# Substitutions in a nanobody modeled against a DUF306 domain-containing protein

The surface that the nanobody covered in the models comprised part of a helix, stretches of β-strand and neighboring loops of the target, a DUF306 domain-containing protein from Thermodesulfobacteriota. All complexes were modeled, and every binding outcome was a prediction drawn from them rather than a measurement.

Target sequence: MKTLTLSALFTLILSTTSFAQRSTEPLDFRGIEWDTYYSAIPGMTKKYSKDEKIDVFKKDGDEMTIGNCKLDTLTYEGFNGRIYKANMTFSTCNASSVFNSFKQKYGECTDIEDSLDHYICTWEWKRIKLVFAIDSESSATEITYTQKMVEREYQTYLKEKRGAKKDQF

Starting nanobody (VHH): DVQLVESGGGLVQPGGSLRLSCAASESILRTSNLAWYRQGPGEQRELVAVIWIVNATRYADSVKGRFTISRDNAKNMVYLLMSNLRPEDTAVYYCNRSRTGPWGQGTQVTVSS

Predicted starting complex, target first:
């Protein structure tokens, strides 16, 4: 566990919000620590590749519910096999009950984007970003945990790959 | 297949108020985003207001500050409170979970002096 920097502690002390609202960073998902190799996780099975760096996995015997909602999908993404993202979808269920449970656990959204087409609540911590998104047309809910450091490594790889192609000209 | 039945329309003077109701045939309001649409004479159907299952709301610019969407999950009802009505609000109003239908019969709102 990394210790908080003095500036991060200073910021938290000056905040009028409670420490409970900011202290519950989701450093694992269902006991899976982020940045763990998929091969160390029992039942984690590769299903397909998105590209040469990103594979999509499902976990055998995974609990296909969240709160009282049955999940349509529950998948994981790995960058070079390191699990950094978990994604859940469901529809035809009481998403407000699930949403209220997240707010109870994590506090108010760090950011909200809403329109006639969608409602997106984001919780953002130092290492993790959690997104709760509803599409108004389908009424589908998507919940995504992302470990930001590994995602940034992937984005850096993509930028370098685009730069290398650019240098060919 | 869930039916949504609109009611509460009528003839009103400019500046008047109406409350539209949308009754669901099943207990689906806890699990669905719901919206009000309207279609004026010779016009395409347009989105007016949305209420998400998380109780956030959004409105078309033309009705902001005048219309309020709400719901009562215990009664399986969605409402549209319309205030300060204008002639351009004249339309058939529809409640739906989807932009593509199926559509109910709607409820006519006519704003006329």

Residues were numbered sequentially along each chain, without an antibody numbering scheme. All substitutions were in the binder's antigen-binding loops (CDRs), and each trial was built on and compared with the running best. Initially this was the starting design, which could not be placed reliably on the target.

## Trial 1: Val50Ile, Ile53His, Arg58Gly

The CDR2 substitutions Val50Ile, Ile53His and Arg58Gly were expected to reduce affinity. They enlarged one aliphatic side chain, made another polar and removed a positive charge. Neither variant nor parent had a dependable binding mode, so contacts could not explain the difference.

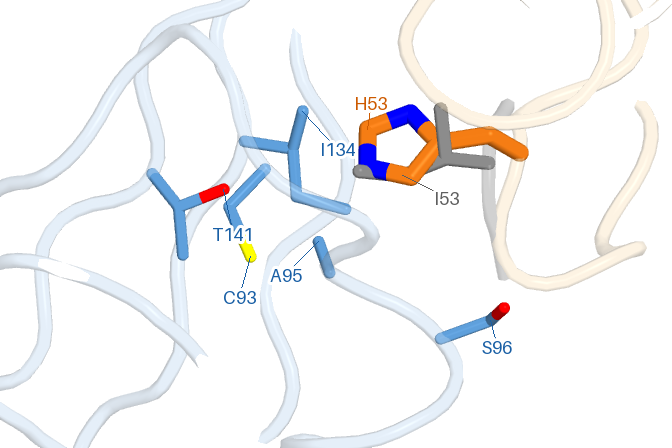
Ile53His is shown with target Ala95, Ser96 and Ile134, with the old side chain gray, the new one orange and target residues blue. Here and below, any dashes link polar atoms that lie close in one sampled model; the text goes by what most predictions agree on, which may be fewer bonds.

## Trial 2: Ser32Phe, Ile53Asp, Thr100Ile

With Ser32Phe in CDR1, Ile53Asp in CDR2 and Thr100Ile in CDR3, computed binding went down. Two small polar residues became hydrophobic and a hydrophobic one became acidic, but the binder's position remained unresolved.

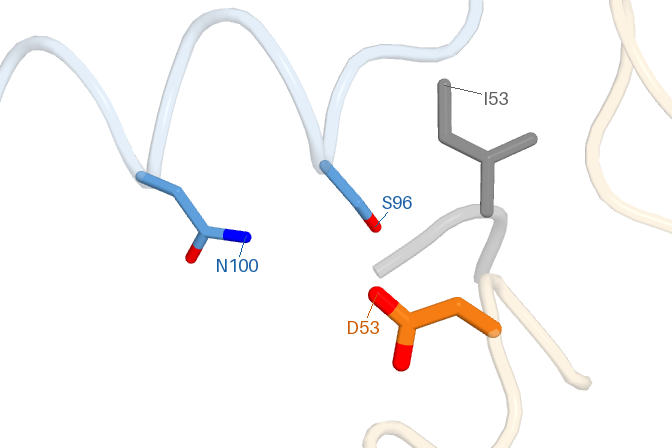
Ile53Asp is shown with target Ser96 and Asn100, with the old binder laid onto the new pose.

## Trial 3: Arg30Ile, Arg58Met, Arg99Asn

Arg30Ile, Arg58Met and Arg99Asn, which removed a positive charge from each CDR, were computed to be unfavorable. No trustworthy interface emerged to show whether charge was the cause.

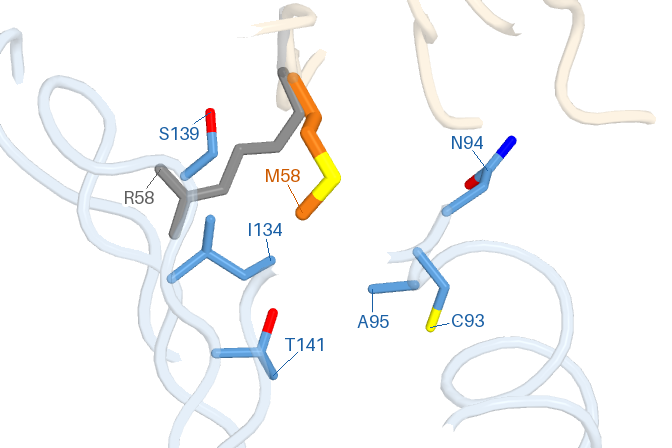
Arg58Met is shown with target Cys93, Asn94, Ala95 and Ile134, with the old binder laid onto the new pose.

## Trial 4: Ser32Asp, Arg97Leu

Ser32Asp in CDR1 and Arg97Leu in CDR3 were predicted to be damaging. Both shifted the binder's charge in the negative direction, although the uncertain placement again left the result unexplained.

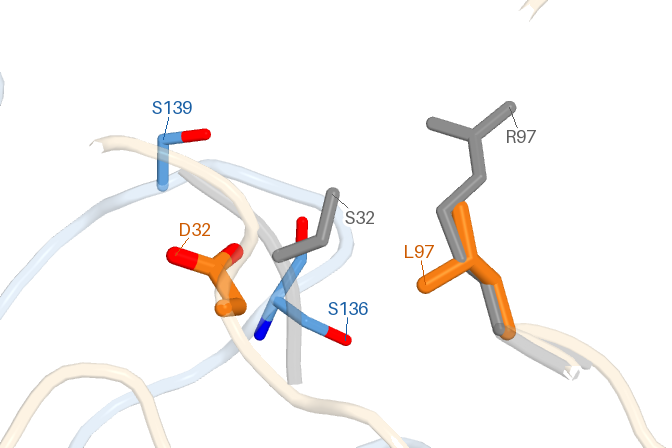
Ser32Asp and Arg97Leu are shown with target Ser136 and Ser139, with the old binder laid onto the new pose.

## Trial 5: Ser32Tyr, Asn33Asp

Computed binding fell with Ser32Tyr and Asn33Asp in CDR1. The pair added an aromatic ring and exchanged an amide for a carboxylate, without yielding a credible pose. The starting design remained the running best.

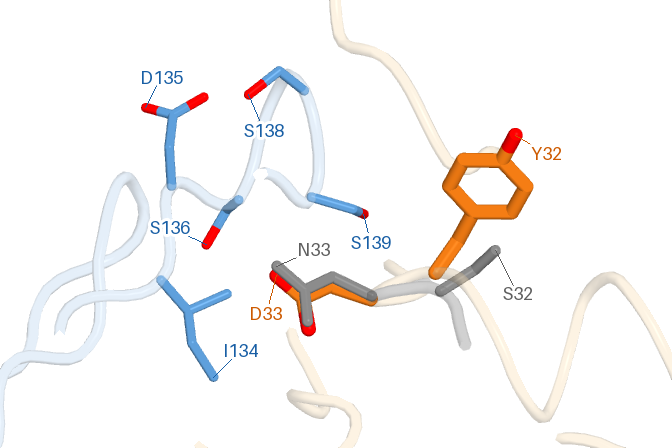
Asn33Asp and Ser32Tyr are shown with target Ile134, Asp135, Ser136 and Ser139.

## Trial 6: Arg30Ser, Trp52Tyr, Ile53Val

Arg30Ser in CDR1, with Trp52Tyr and Ile53Val in CDR2, was expected to enhance affinity greatly. A well-defined complex appeared for the first time. Binder Tyr52 hydrogen-bonded to the backbone of target Ser115 and His118 and lay against target His118, Tyr119, Ile134 and Ser136. Binder Val53 rested on Ala95 of the target helix, while binder Ser30 only grazed target Cys93, Asn94 and Ala95.

Tyrosine plausibly suited this site because its ring could cover nonpolar surface while its hydroxyl reached the backbone, though the three substitutions were not tested separately. The variant became the running best.

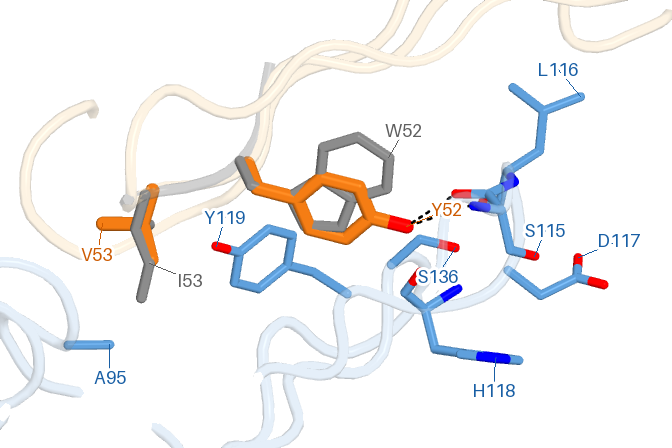
Trp52Tyr and Ile53Val are shown with target Ala95, Ser115, His118, Tyr119 and Ser136.

## Trial 7: Tyr52Lys, Val54Leu

The CDR2 pair Tyr52Lys and Val54Leu was predicted to be severely damaging, and the defined binding mode was lost. Flexible, charged lysine probably could not replace the ring and hydroxyl of binder Tyr52. Binder Val54 had nestled against target Phe99, Tyr119 and Ile134, a hydrophobic patch that the longer leucine may have fitted poorly.

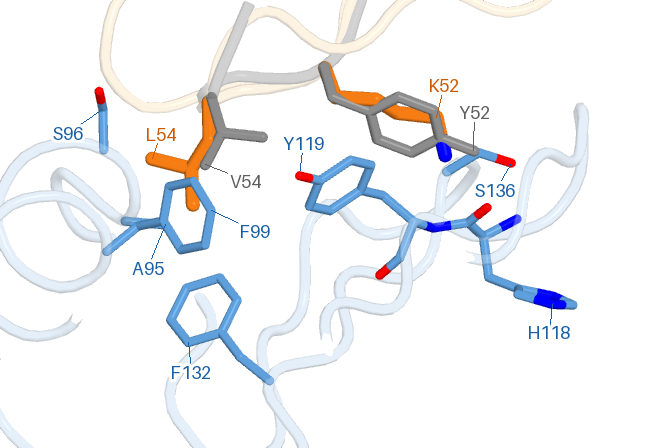
Tyr52Lys and Val54Leu are shown with target Phe99, His118, Tyr119 and Phe132, with the variant laid onto the earlier design's pose.

## Trial 8: Asn33Ser, Tyr52Ser, Arg97His

Computed binding dropped sharply with Asn33Ser, Tyr52Ser and Arg97His, one in each CDR. The variant could no longer be positioned reliably. Binder Asn33 had hydrogen-bonded to target Ser139 and the backbone of target Asp135 and Ser136, whereas binder Arg97 had only brushed target Ser136 and Glu137. Serine at position 52 retained a hydroxyl but presumably lacked the reach and bulk of tyrosine.

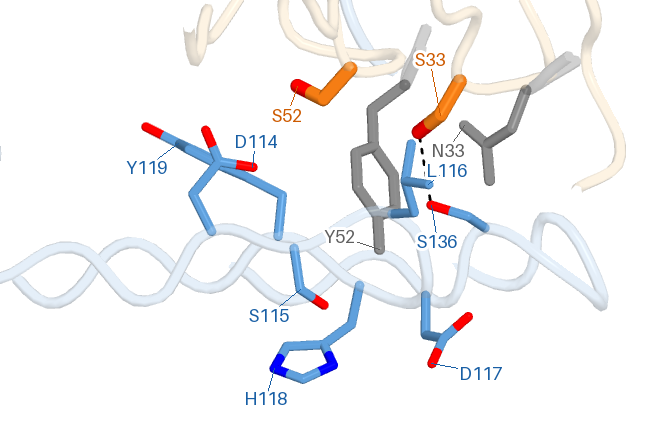
Tyr52Ser and Asn33Ser are shown with target Ser115, His118, Tyr119 and Ser136.

## Trial 9: Asn33Ser, Thr57His, Arg58Ala

Asn33Ser in CDR1, with Thr57His and Arg58Ala in CDR2, was predicted to be tolerated, with little net change. Binder Ser33 kept only the hydrogen bond from its own backbone to target Ser139. Binder Ala58 still met target Ser115 and Leu116 but lost arginine's salt bridge to target Asp114, which binder His57 now touched lightly. The backbone hydrogen bond from binder Arg99 to target Glu137 also disappeared.

These polar contacts thus seemed dispensable in this combination, which pointed to Tyr52Ser or Arg97His as the likelier problem in trial 8. The running best was unchanged.

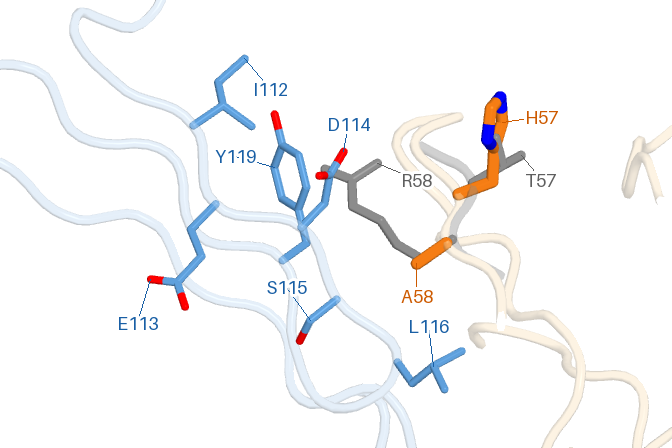
Arg58Ala and Thr57His are shown with target Asp114, Ser115 and Leu116.

## Trial 10: Ser30Val, Thr57Arg

Ser30Val in CDR1 and Thr57Arg in CDR2 were computed to be roughly neutral. Like serine, binder Val30 skimmed target Cys93, Asn94 and Ala95, and neither residue at binder position 57 engaged the target consistently. Both positions appeared peripheral, and neither substitution was kept.

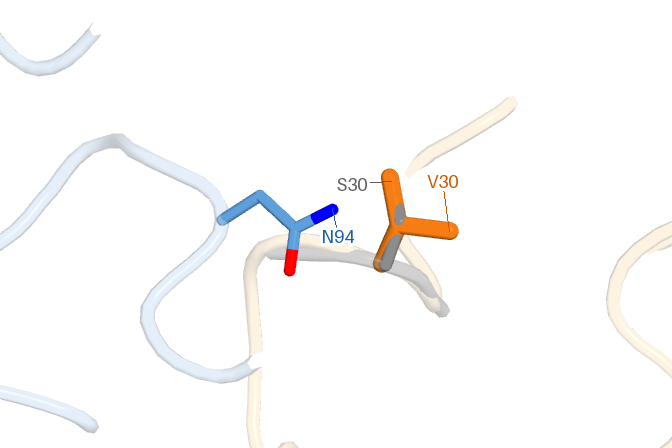
Ser30Val is shown with target Asn94.

## Trial 11: Ser32Tyr, Arg58Lys

Computed binding went up with Ser32Tyr in CDR1 and Arg58Lys in CDR2. Binder Lys58 preserved arginine's salt bridge to target Asp114 and its contacts with target Ser115 and Leu116. Binder Tyr32 kept serine's glancing contact with target Ser139 and added another with target Thr92, against which binder Thr31 now settled.

A closer fit of CDR1 may have helped, but the contribution of lysine could not be separated. Both substitutions entered the running best, although Ser32Tyr had been part of an unfavorable pair in trial 5.

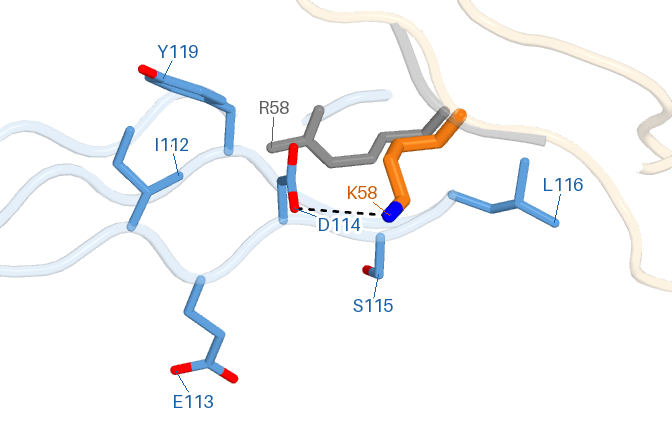
Arg58Lys is shown with target Asp114, Ser115, Leu116 and Tyr119.

## Trial 12: Tyr32Trp, Ser98Thr, Thr100Pro

Tyr32Trp in CDR1, with Ser98Thr and Thr100Pro in CDR3, was expected to reduce affinity markedly. The model no longer supported a definite pose. The replaced residues had made only marginal contacts, binder Tyr32 with target Thr92 and Ser139, and binder Ser98 and Thr100 with target Glu137. Crowding by tryptophan or distortion of CDR3 by proline was possible, but the contacts did not identify a cause.

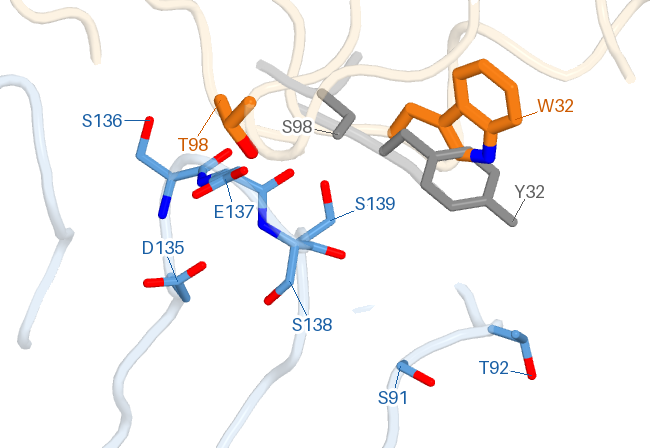
Ser98Thr and Tyr32Trp are shown with target Thr92, Glu137 and Ser139, with the variant laid onto the earlier design's pose.

## Trial 13: Tyr32Ser, Val53Ser, Lys58Arg

Tyr32Ser, Val53Ser and Lys58Arg were computed to be strongly unfavorable. In CDR1, binder Thr31 moved from target Thr92 to Asn94, and binder Asn33 lost its side-chain hydrogen bond to target Ser139. In CDR2, binder Arg58 failed to form the salt bridge with target Asp114, while binder Ser53, like valine, lay loosely beside target Ala95, Ser96 and Ile134.

This variant differed from the trial 6 design only by Val53Ser. Because the loss exceeded the gain in trial 11, position 53 probably preferred a nonpolar side chain despite its light contacts.

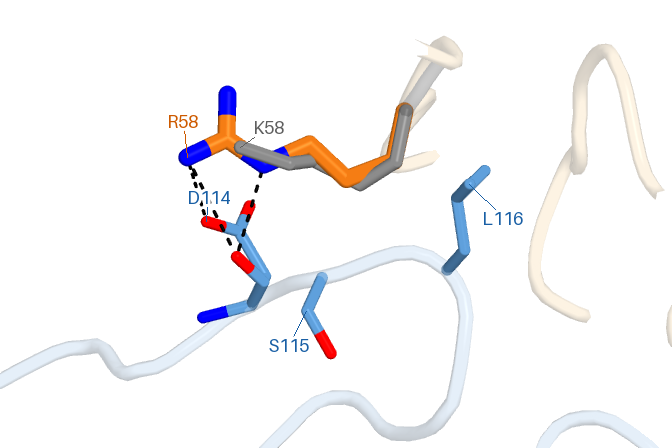
Lys58Arg is shown with target Asp114, Ser115 and Leu116.

## Trial 14: Ser30Gln, Tyr59Ala, Thr100Ser

Ser30Gln, Tyr59Ala and Thr100Ser, in CDR1, CDR2 and CDR3 respectively, were predicted to be advantageous. Each new residue kept its predecessor's faint contacts: binder Gln30 with target Cys93 to Ala95, binder Ala59 with target Leu116, and binder Ser100 with target Glu137. Binder Arg99 stopped packing against that glutamate. The contacts did not account for the gain, and all three substitutions passed into the running best.

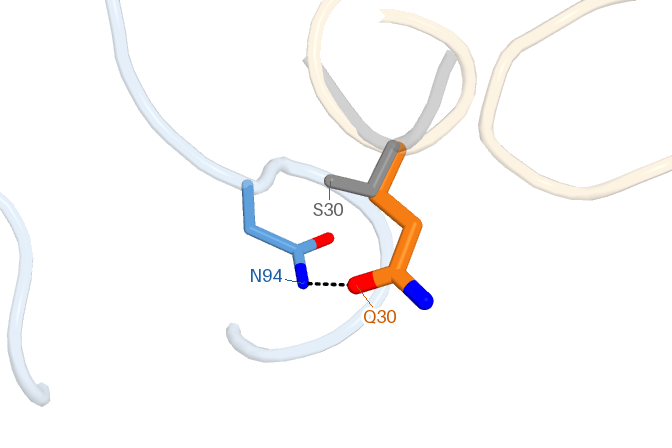
Ser30Gln is shown with target Asn94.

## Trial 15: Tyr52Trp, Val54Ile

With Tyr52Trp and Val54Ile in CDR2, computed binding went down steeply. Binder Trp52 spread across target Leu116 to Tyr119 and Ile134 to Ser136, but lost tyrosine's hydrogen bonds to the target backbone. Binder Ile54 stayed against target Phe99 and Tyr119 while exchanging Ile134 for Phe132. Binder Arg99 gained a salt bridge to target Asp117, but binder Asn33 lost its hydrogen bonds to target Ser136 and Ser139.

The two bulkier side chains may have displaced the binder from its earlier fit. Neither was retained.

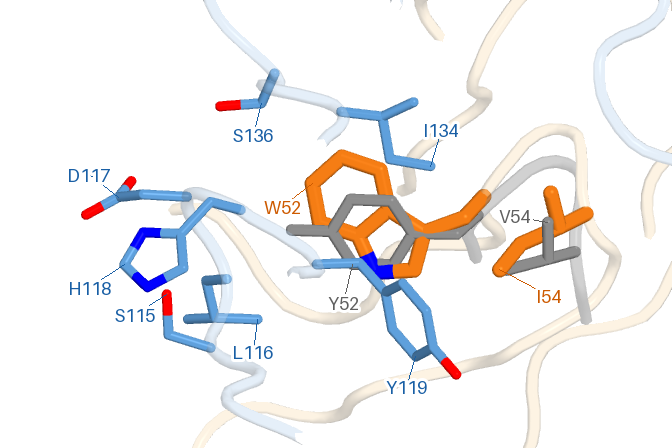
Tyr52Trp and Val54Ile are shown with target Ser115, His118, Tyr119 and Ile134.

## The final design

The trial 14 design was the best overall, with a well-defined modeled interface and far better predicted binding than the start. It carried Arg30Gln, Ser32Tyr, Trp52Tyr, Ile53Val, Arg58Lys, Tyr59Ala and Thr100Ser.

Final sequence: DVQLVESGGGLVQPGGSLRLSCAASESILQTYNLAWYRQGPGEQRELVAVIYVVNATKAADSVKGRFTISRDNAKNMVYLLMSNLRPEDTAVYYCNRSRSGPWGQGTQVTVSS

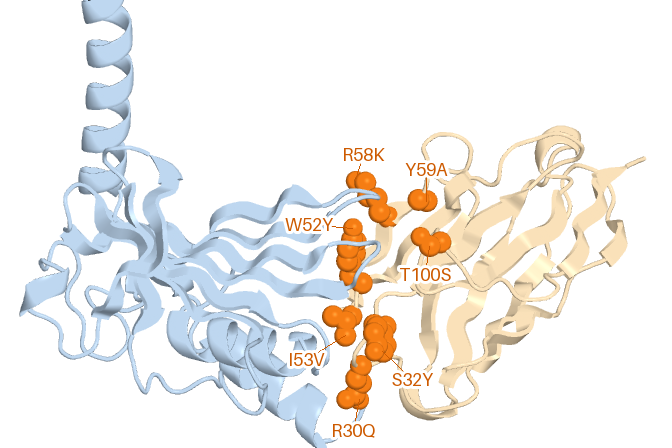
The whole final complex is shown with the target pale blue, the binder pale orange and side chains that differ from the start as orange spheres.

## What the predictions favored on this target

The predictions favored an interface centered on CDR2. Binder position 52 was best served by tyrosine, with its ring against target His118, Tyr119, Ile134 and Ser136 and its hydroxyl bonded to the backbone of target Ser115 and His118. Compact nonpolar residues surrounded it: binder Val53 near the target helix, Val54 against target Phe99, Tyr119 and Ile134, and Ala56 against target Tyr119. Binder Val50 and framework Leu47 covered target Leu116.

Polar contacts completed the site. Binder Lys58 paired with target Asp114, binder Asn33 bonded to target Asp135, Ser136 and Ser139, and the backbone of binder Arg99 bonded to target Glu137, although these appeared more replaceable. Binder Thr31 lay against target Thr92 and Cys93, with Tyr32 alongside it in the favored designs. Binder positions 30 and 57 accepted varied side chains.

The predictions argued against lysine, serine or tryptophan at binder position 52, larger residues at 54, serine at 53, and the combination of Trp32, Thr98 and Pro100. Each came with other substitutions, so these cautions remained inferences. Overall, the models favored compact hydrophobic packing around a hydrogen-bonded tyrosine over added bulk.